# A nanobody against a bacterial DUF6883 domain

The surface covered by this nanobody brought together a loop near the target's N-terminus, one face of a helix, and a short loop near the C-terminus. Acidic and basic side chains lay there among hydrophobic ones. The target was a bacterial DUF6883 domain-containing protein.

Target sequence: MILPRSAEAVIDLTKLCDYCLNSEHPRGKHKARVFESSIGMTADHAEELSALILDGIRLGECYAGVEDMYGIRYFVDFTLHFREAAAEIRTAWIVRKSEGFPRLTTCYLK

Starting nanobody: QVQLQESGGGLVQAGGSLRLSCAASGRISSIYSMGWFRQAPGKEREFVATVRLFGDPPVYADFVKGRFTLSRDNAKNMVYLQMNSLKPEDTAVYYCGASREAAIRITVEVVDYWGQGTQVTVSS

Modelled complex:
Amino acid sequence: MILPRSAEAVIDLTKLCDYCLNSEHPRGKHKARVFESSIGMTADHAEELSALILDGIRLGECYAGVEDMYGIRYFVDFTLHFREAAAEIRTAWIVRKSEGFPRLTTCYLK
Amino acid sequence: QVQLQESGGGLVQAGGSLRLSCAASGRISSIYSMGWFRQAPGKEREFVATVRLFGDPPVYADFVKGRFTLSRDNAKNMVYLQMNSLKPEDTAVYYCGASREAAIRITVEVVDYWGQGTQVTVSS
Repeated sequence: MILPRSAEAVIDLTKLCDYCLNSEHPRGKHKARVFESSIGMTADHAEELSALILDGIRLGECYAGVEDMYGIRYFVDFTLHFREAAAEIRTAWIVRKSEGFPRLTTCYLK
Repeated sequence: QVQLQESGGGLVQAGGSLRLSCAASGRISSIYSMGWFRQAPGKEREFVATVRLFGDPPVYADFVKGRFTLSRDNAKNMVYLQMNSLKPEDTAVYYCGASREAAIRITVEVVDYWGQGTQVTVSS
């Protein structure tokens, strides 16, 4: 399936630069280190990563996750191309009941 | 805080052109998307054209049909809307909107900062 309202998906850049790509984050550092070791991507590339994610989810395979009191969660996986490298990325999303559009919760290389 | 100031509105005959400008000032390093919205009397504010400030190209509402072009000057923190082939139906207050979220298309509910609006009136 395709992520519902994928064209209206939003990314808070601080989620990328302060968590997903932050090699000093207490819980996110291992994910961040895989981005750097696998494709050379660091926190300085948060804007580029956001653009690649927003473009990639338009065609990426979407999996429905868990519905709870906050909304419906989804995963979208796709091949992320950065410079001369490529890797499979998982992106996690929530469609909150109060909002109706996808909001990025996390991402990591598989 | 970010401040947005629109200019370039006015009265024009059908088929005419206008160029809207939006200047952003303040804590602009936190803005990742900007665009244009419009609100006709008695109607809800609607998306016209938006762009990621670090990604191209702009996206447009279906009613634009190639008549409007969004452009930007990141060095001056400006976005523009070139409006050609204007119709009476385009009459509205046009608002500049900016968001701290990165998105291909920003919706009204995602906009964090609004300008005061500029009136565009298209006479038949």

All structures and binding changes here came from computation, and none was measured in the lab. Residues are numbered sequentially along each chain, without an antibody numbering scheme. Each trial mutated the running best, and its mutations were carried forward only if the prediction improved.

## CDR3 and its surroundings

Trial 1 made A102->S in CDR3. The starting nanobody had no reliable docking position, so the alanine had no known partners. Introduced into the starting design, A102->S produced a predicted loss in binding. The variant also failed to settle, leaving no contacts to explain the drop.

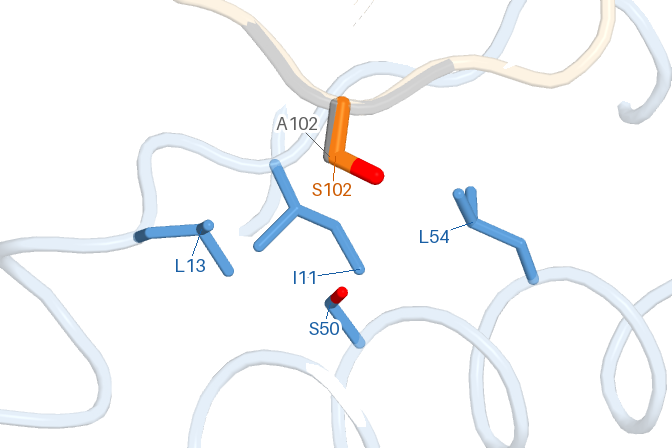
A102->S near target I11, L13, S50 and L54, with the old side chain in gray, the new one in orange and target residues in blue. These views use one predicted model apiece and draw its polar contacts as dashes; only those that persist from model to model count as bonds in the text.

Trial 2 made I104->Y, at another CDR3 residue with no assignable contacts. On this prediction, the mutation would make binding much stronger. A defined complex appeared, with the tyrosine against target A7 and R58. Its broad ring probably suited the small alanine and the flat end of the arginine, bridging loop and helix. This became the running best.

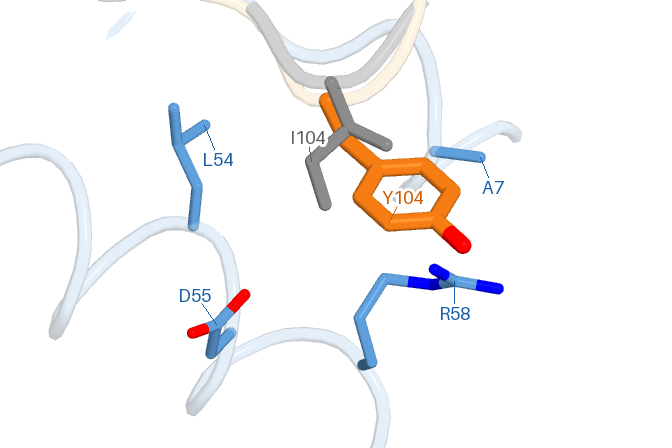
I104->Y with target A7, L54, D55 and R58.

## CDR2 and CDR3 across the helix and loops

Trial 3 combined F54->Y + A103->I. The CDR2 phenylalanine had rested on target E47, E48 and A51, and the alanine on target V10. Engineered into the running best, the pair greatly loosened predicted binding, and no dependable pose remained. Isoleucine may have crowded V10, but the two effects could not be separated.

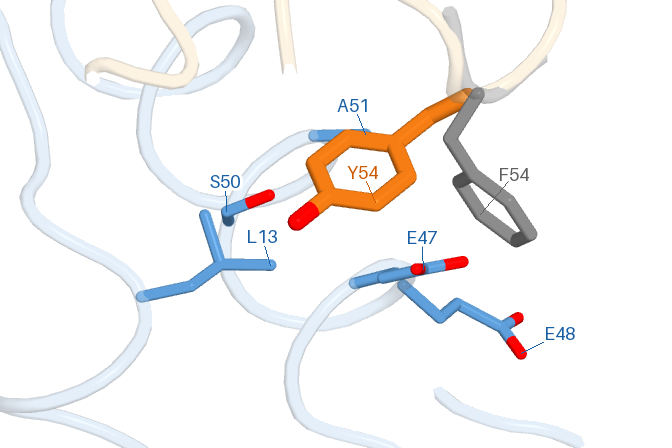
F54->Y, overlaid on the earlier pose, with target E47, E48 and A51.

Trial 4 made V110->L, where the valine had touched target V10 and F101. Adding it to the binder was expected to make binding much weaker. The model could no longer place the nanobody with confidence. Leucine is just as hydrophobic in character but reaches farther, so shape was the likely problem.

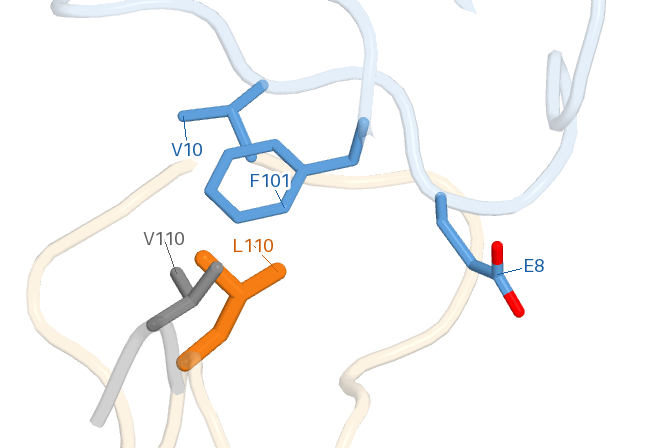
V110->L with target E8, V10 and F101.

Trial 5 paired F54->W + A102->G. The phenylalanine had lain on target E47, E48 and A51, while the alanine shared a backbone hydrogen bond with target I11. Edited this way, the binder was predicted to bind far less strongly, and its position became uncertain. Tryptophan's bulk or glycine's flexibility could have been responsible.

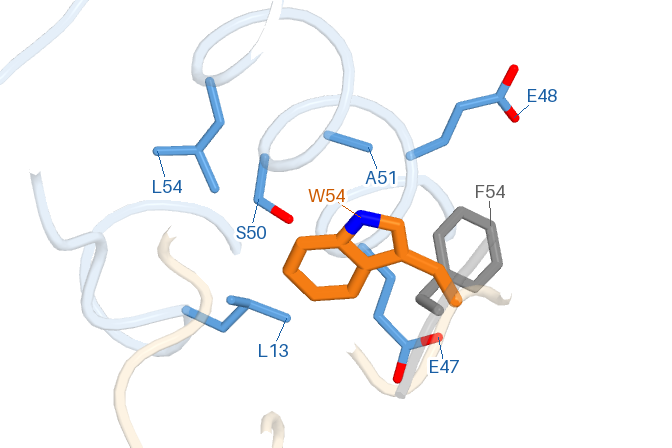
F54->W, superimposed on the earlier pose, with target E47, E48, A51 and L54.

Trial 6 made E101->V + E109->Q. Binder E101 had touched target V10, hydrogen-bonded to the backbone of D12 and formed a salt bridge with R103. Binder E109 had leaned on target F101. The variant bound better in the model and became the running best.

The valine kept only the V10 contact, and binder V110 lost its own contact with V10. The glutamine stayed on target F101 and added a hydrogen bond to the backbone of target E99. Shedding negative charge near the target's E8, D12 and E99 may have outweighed the lost salt bridge, though neither mutation was tested alone.

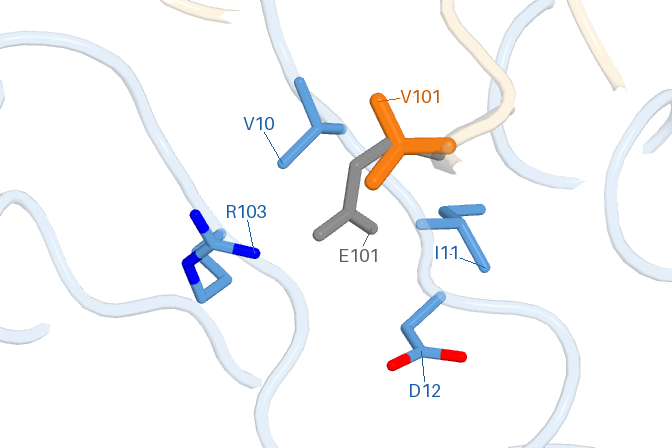
E101->V with target V10, I11, D12 and R103.

## CDR3 along the N-terminal loop

Trial 7 returned to A102->S, now with the alanine's backbone bonded to target I11. Introduced into the running best, it produced a loss in computed binding. The bond survived, so the contacts did not explain the result. Serine had now fared worse twice, perhaps because its hydroxyl was poorly suited to the nearby target I11, L13 and L54.

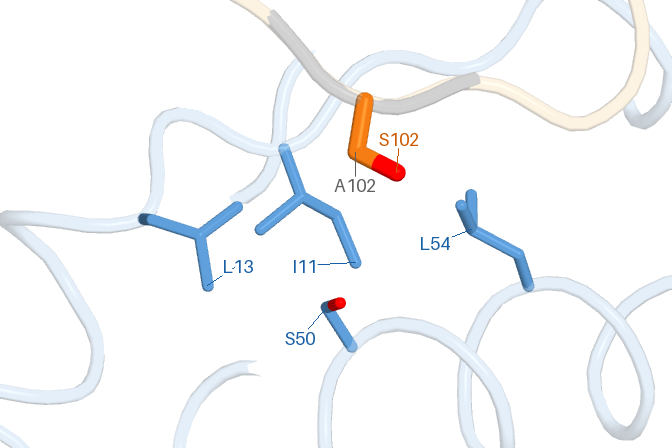
A102->S with target I11, L13, S50 and L54.

Trial 8 made V101->T + Q109->A. The valine had sat against target V10, and the glutamine had engaged target F101 and the E99 backbone. On this prediction, the pair would make binding much weaker. No trustworthy pose emerged. Threonine put a hydroxyl into a hydrophobic contact and alanine removed the hydrogen-bonding amide, and either could have mattered.

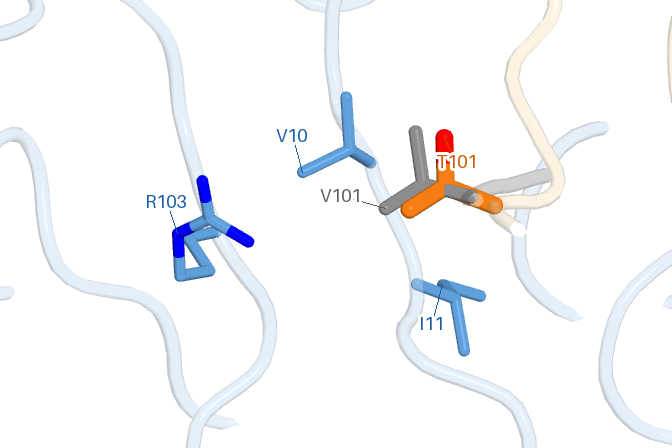
V101->T with target V10, I11 and R103.

Trial 9 combined Y104->I + R105->P. The tyrosine had covered target A7 and R58. The arginine had touched A7, bonded to it backbone to backbone, and formed a salt bridge with target E8. Engineered into the running best, these mutations sharply loosened modelled binding, leaving the complex undefined. Besides the loss of the ring, proline removed a positive charge and a backbone NH, plausibly disrupting the pairing with the loop.

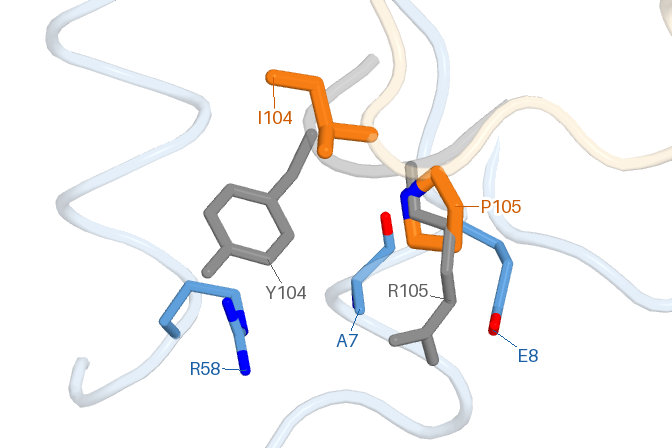
Y104->I + R105->P, laid over the earlier pose, with target A7, E8 and R58.

Trial 10 made A103->Y + Y104->L. The alanine had met target V10, and the tyrosine target A7 and R58. Adding both was expected to make binding far weaker, and the nanobody found no reliable placement. A ring at binder position 103 evidently did not make up for losing the one at 104, and may itself have been too large.

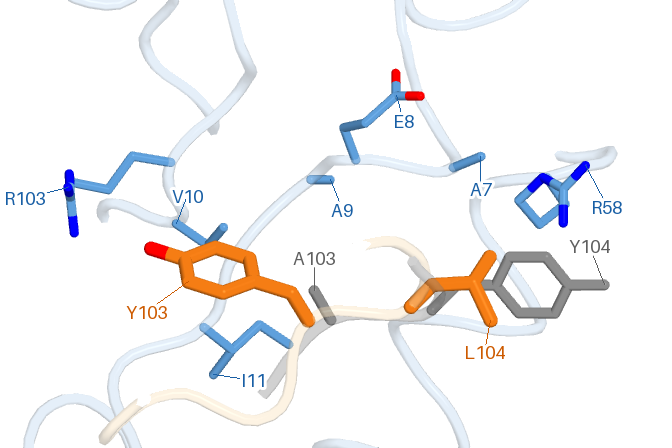
A103->Y + Y104->L, overlaid on the earlier pose, with target A7, V10 and R58.

## The target's glutamates and their neighbours

Trial 11 paired F54->N + T107->H. The phenylalanine had touched target E47 and E48, and the threonine target E8. With these mutations, the binder was predicted to bind much less strongly, and the pose became unreliable. Asparagine offered less surface to the helix and histidine needed more room by the loop, but the cause remained unresolved.

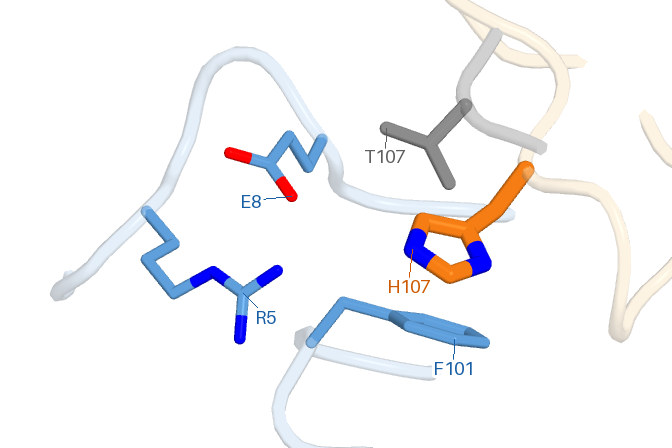
T107->H with target R5, E8 and F101.

Trial 12 made F54->I alone, replacing the ring that lay on target E47 and E48. The variant bound about as well in the model, and the running best stayed unchanged. Isoleucine kept the E47 contact and gave up E48, suggesting that an aromatic ring was not essential here.

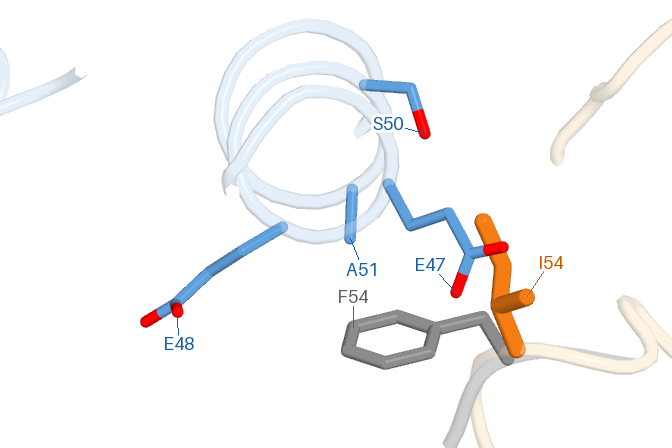
F54->I with target E47, E48, S50 and A51.

Trial 13 made A103->E + Y104->V, changing the residue on target V10 and its neighbour on target A7 and R58. Introduced into the running best, the pair produced a large predicted loss in binding, with no settled complex. Glutamate brought negative charge near target E8, and valine was probably too short to stand in for tyrosine.

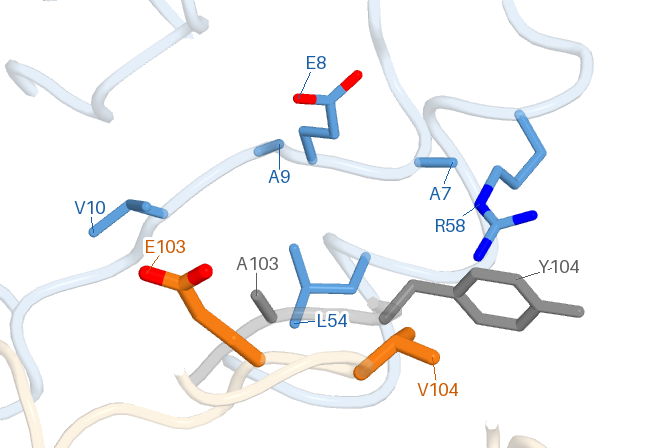
A103->E + Y104->V with target A7, E8, V10 and R58.

Trial 14 combined R52->I + R105->E. Binder R52 had rested on target A51 and L54, while R105 had held target A7 and paired with E8. On this prediction, the mutations would make binding far weaker. The docking became uncertain. Both removed positive charge from beside an acidic surface, and the new glutamate may have repelled E8.

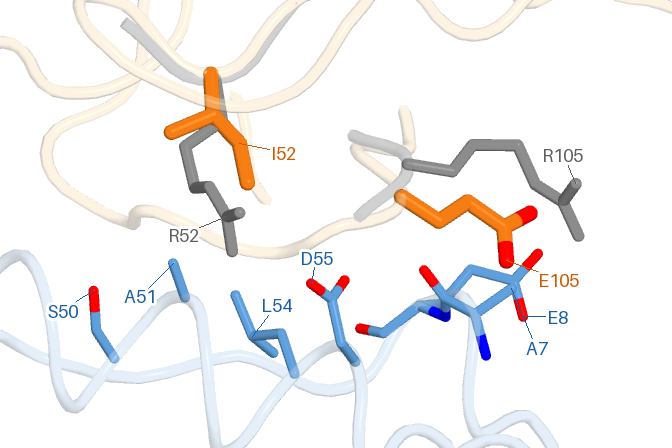
R52->I + R105->E, superimposed on the earlier pose, with target E8, A51, L54 and D55.

Trial 15 made T107->G + V110->L. The threonine had touched target E8, and the valine target F101. Engineered into the running best, the pair greatly loosened computed binding, and no convincing pose remained. V110->L had done the same alone in an earlier background, so the glycine's share was unknown.

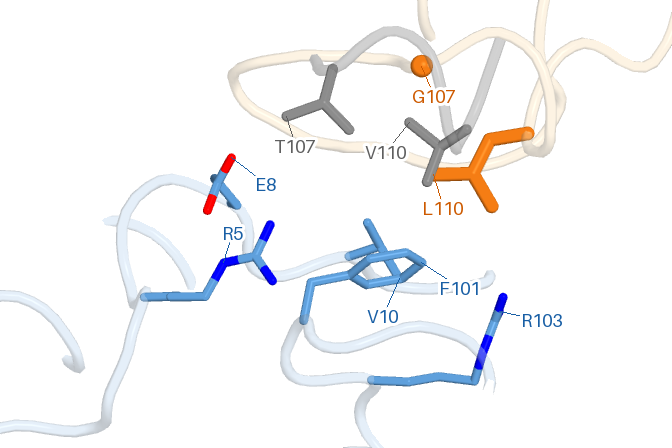
T107->G + V110->L with target E8, V10 and F101.

## The face of the helix

Trial 16 paired F54->H + Y104->E, replacing the rings on target E47 and E48 and on target A7 and R58. Adding them was expected to make binding much weaker. The histidine touched and hydrogen-bonded to E47. The glutamate formed a salt bridge with R58 but also came close to the negative target D55. Binder R105 lost its packing on A7, and Q109 its bond to the E99 backbone. The new polar contacts apparently could not offset that repulsion and the lost packing.

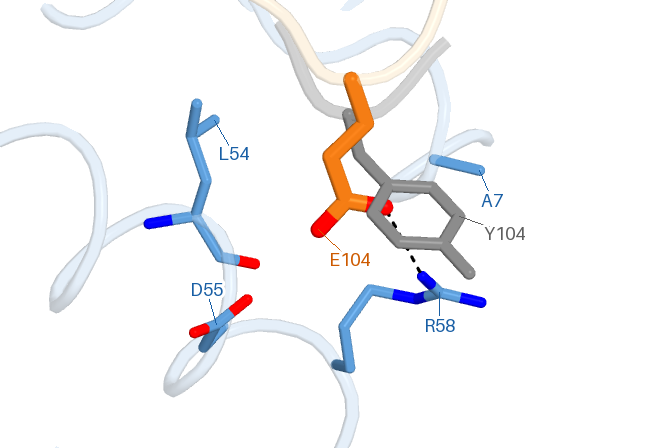
Y104->E with target A7, L54, D55 and R58.

Trial 17 made F54->Y + D56->R. The phenylalanine had lain on target E47 and E48, and the aspartate had sat near the like-charged target D55. So edited, the binder was predicted to bind far more strongly, and it became the running best.

The arginine rested on target A51 and formed a salt bridge with D55, while the tyrosine touched and hydrogen-bonded to E48. Binder L53 gained contact with target E47, although binder R52 left A51 and binder A103 left V10. Turning repulsion into attraction was a likely contributor, but neither mutation was isolated. Tyrosine's presence here also cast more suspicion on A103->I in trial 3.

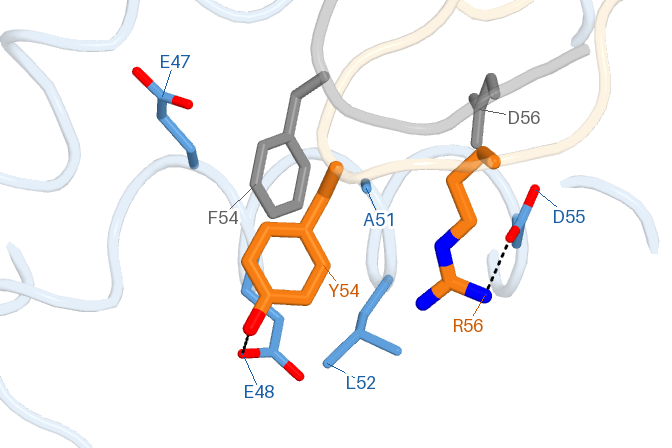
F54->Y + D56->R with target E47, E48, A51 and D55.

Trial 18 made Y54->F + Y104->I. The first tyrosine had bonded to target E48, and the second had covered target A7 and R58. The variant bound worse in the model, though it kept a pose.

The phenylalanine touched E47 with no bond to E48, and the isoleucine reached target A7, L54 and R58. Binder A103 and R105 gained packing on V10 and E8 respectively, while L53 lost E47 and Q109 lost its E99 bond. Isoleucine could therefore occupy position 104, perhaps because binder R56 now steadied the complex, but the pair of tyrosines was favored.

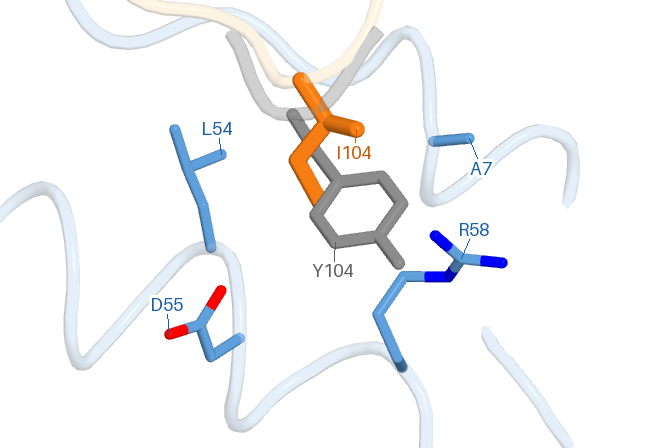
Y104->I with target A7, L54, D55 and R58.

Trial 19 combined L53->G + V110->P. The leucine had touched target E47, and the valine target F101. Introduced into the running best, the pair produced a large loss in predicted binding. Glycine only grazed E47, proline held no consistent contact, and the nanobody shifted.

Binder R27 gained a salt bridge with target D18, R100 met target D12, and Y54 formed a backbone hydrogen bond with target E47. However, the R52 salt bridge with target D55, the Y54 bond to E48 and the R56 contact with A51 disappeared. The two hydrophobic side chains may have helped hold the original orientation.

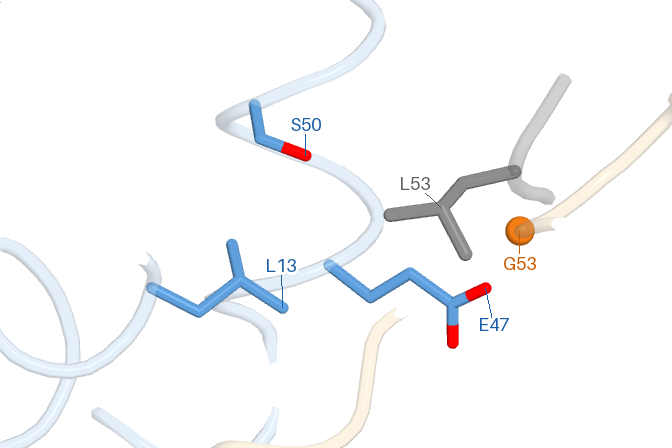
L53->G with target L13, E47 and S50.

## The interface as a whole

The best design came from trial 17 and carried F54->Y + D56->R + E101->V + I104->Y + E109->Q. It had a confident modelled interface and was predicted to bind far better than the start.

Final nanobody: QVQLQESGGGLVQAGGSLRLSCAASGRISSIYSMGWFRQAPGKEREFVATVRLYGRPPVYADFVKGRFTLSRDNAKNMVYLQMNSLKPEDTAVYYCGASRVAAYRITVQVVDYWGQGTQVTVSS

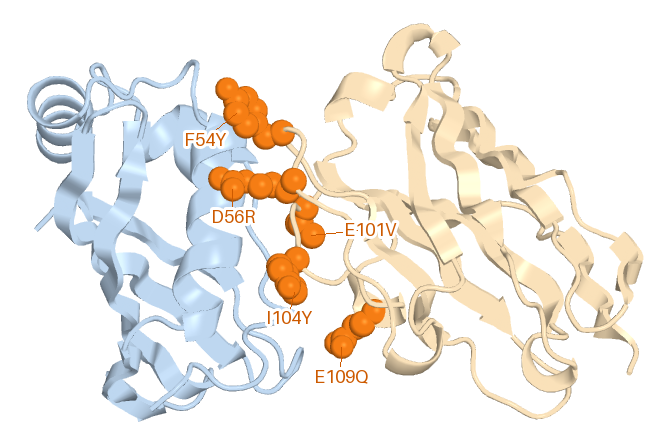
The final complex, with the target in pale blue, the binder in pale orange and the side chains that differ from the start as orange spheres.

Along the target's N-terminal loop, the predictions favored backbone pairing, from binder A102 to I11 and binder R105 to A7. They favored a positive side chain at 105 facing target E8, with T107 alongside, and tyrosine at 104 across target A7 and R58. That tyrosine was the only mutation to give a large gain by itself.

On the helix, they favored arginines at binder 52 and 56 beside target D55, leucine at 53 on E47, and tyrosine at 54 bonding to E48. Elsewhere, the preferred design had binder V101 on target V10 and I11, and Y32 on target L13. Binder Q109 and V110 lay against target F101, with the glutamine reaching the E99 backbone.

The clearest things to avoid were serine at binder 102 and leucine at 110. On the less certain evidence of paired mutations, the predictions also disfavored larger residues at 103, glycine or proline at contact positions, and acidic side chains facing the target's E8 or D55.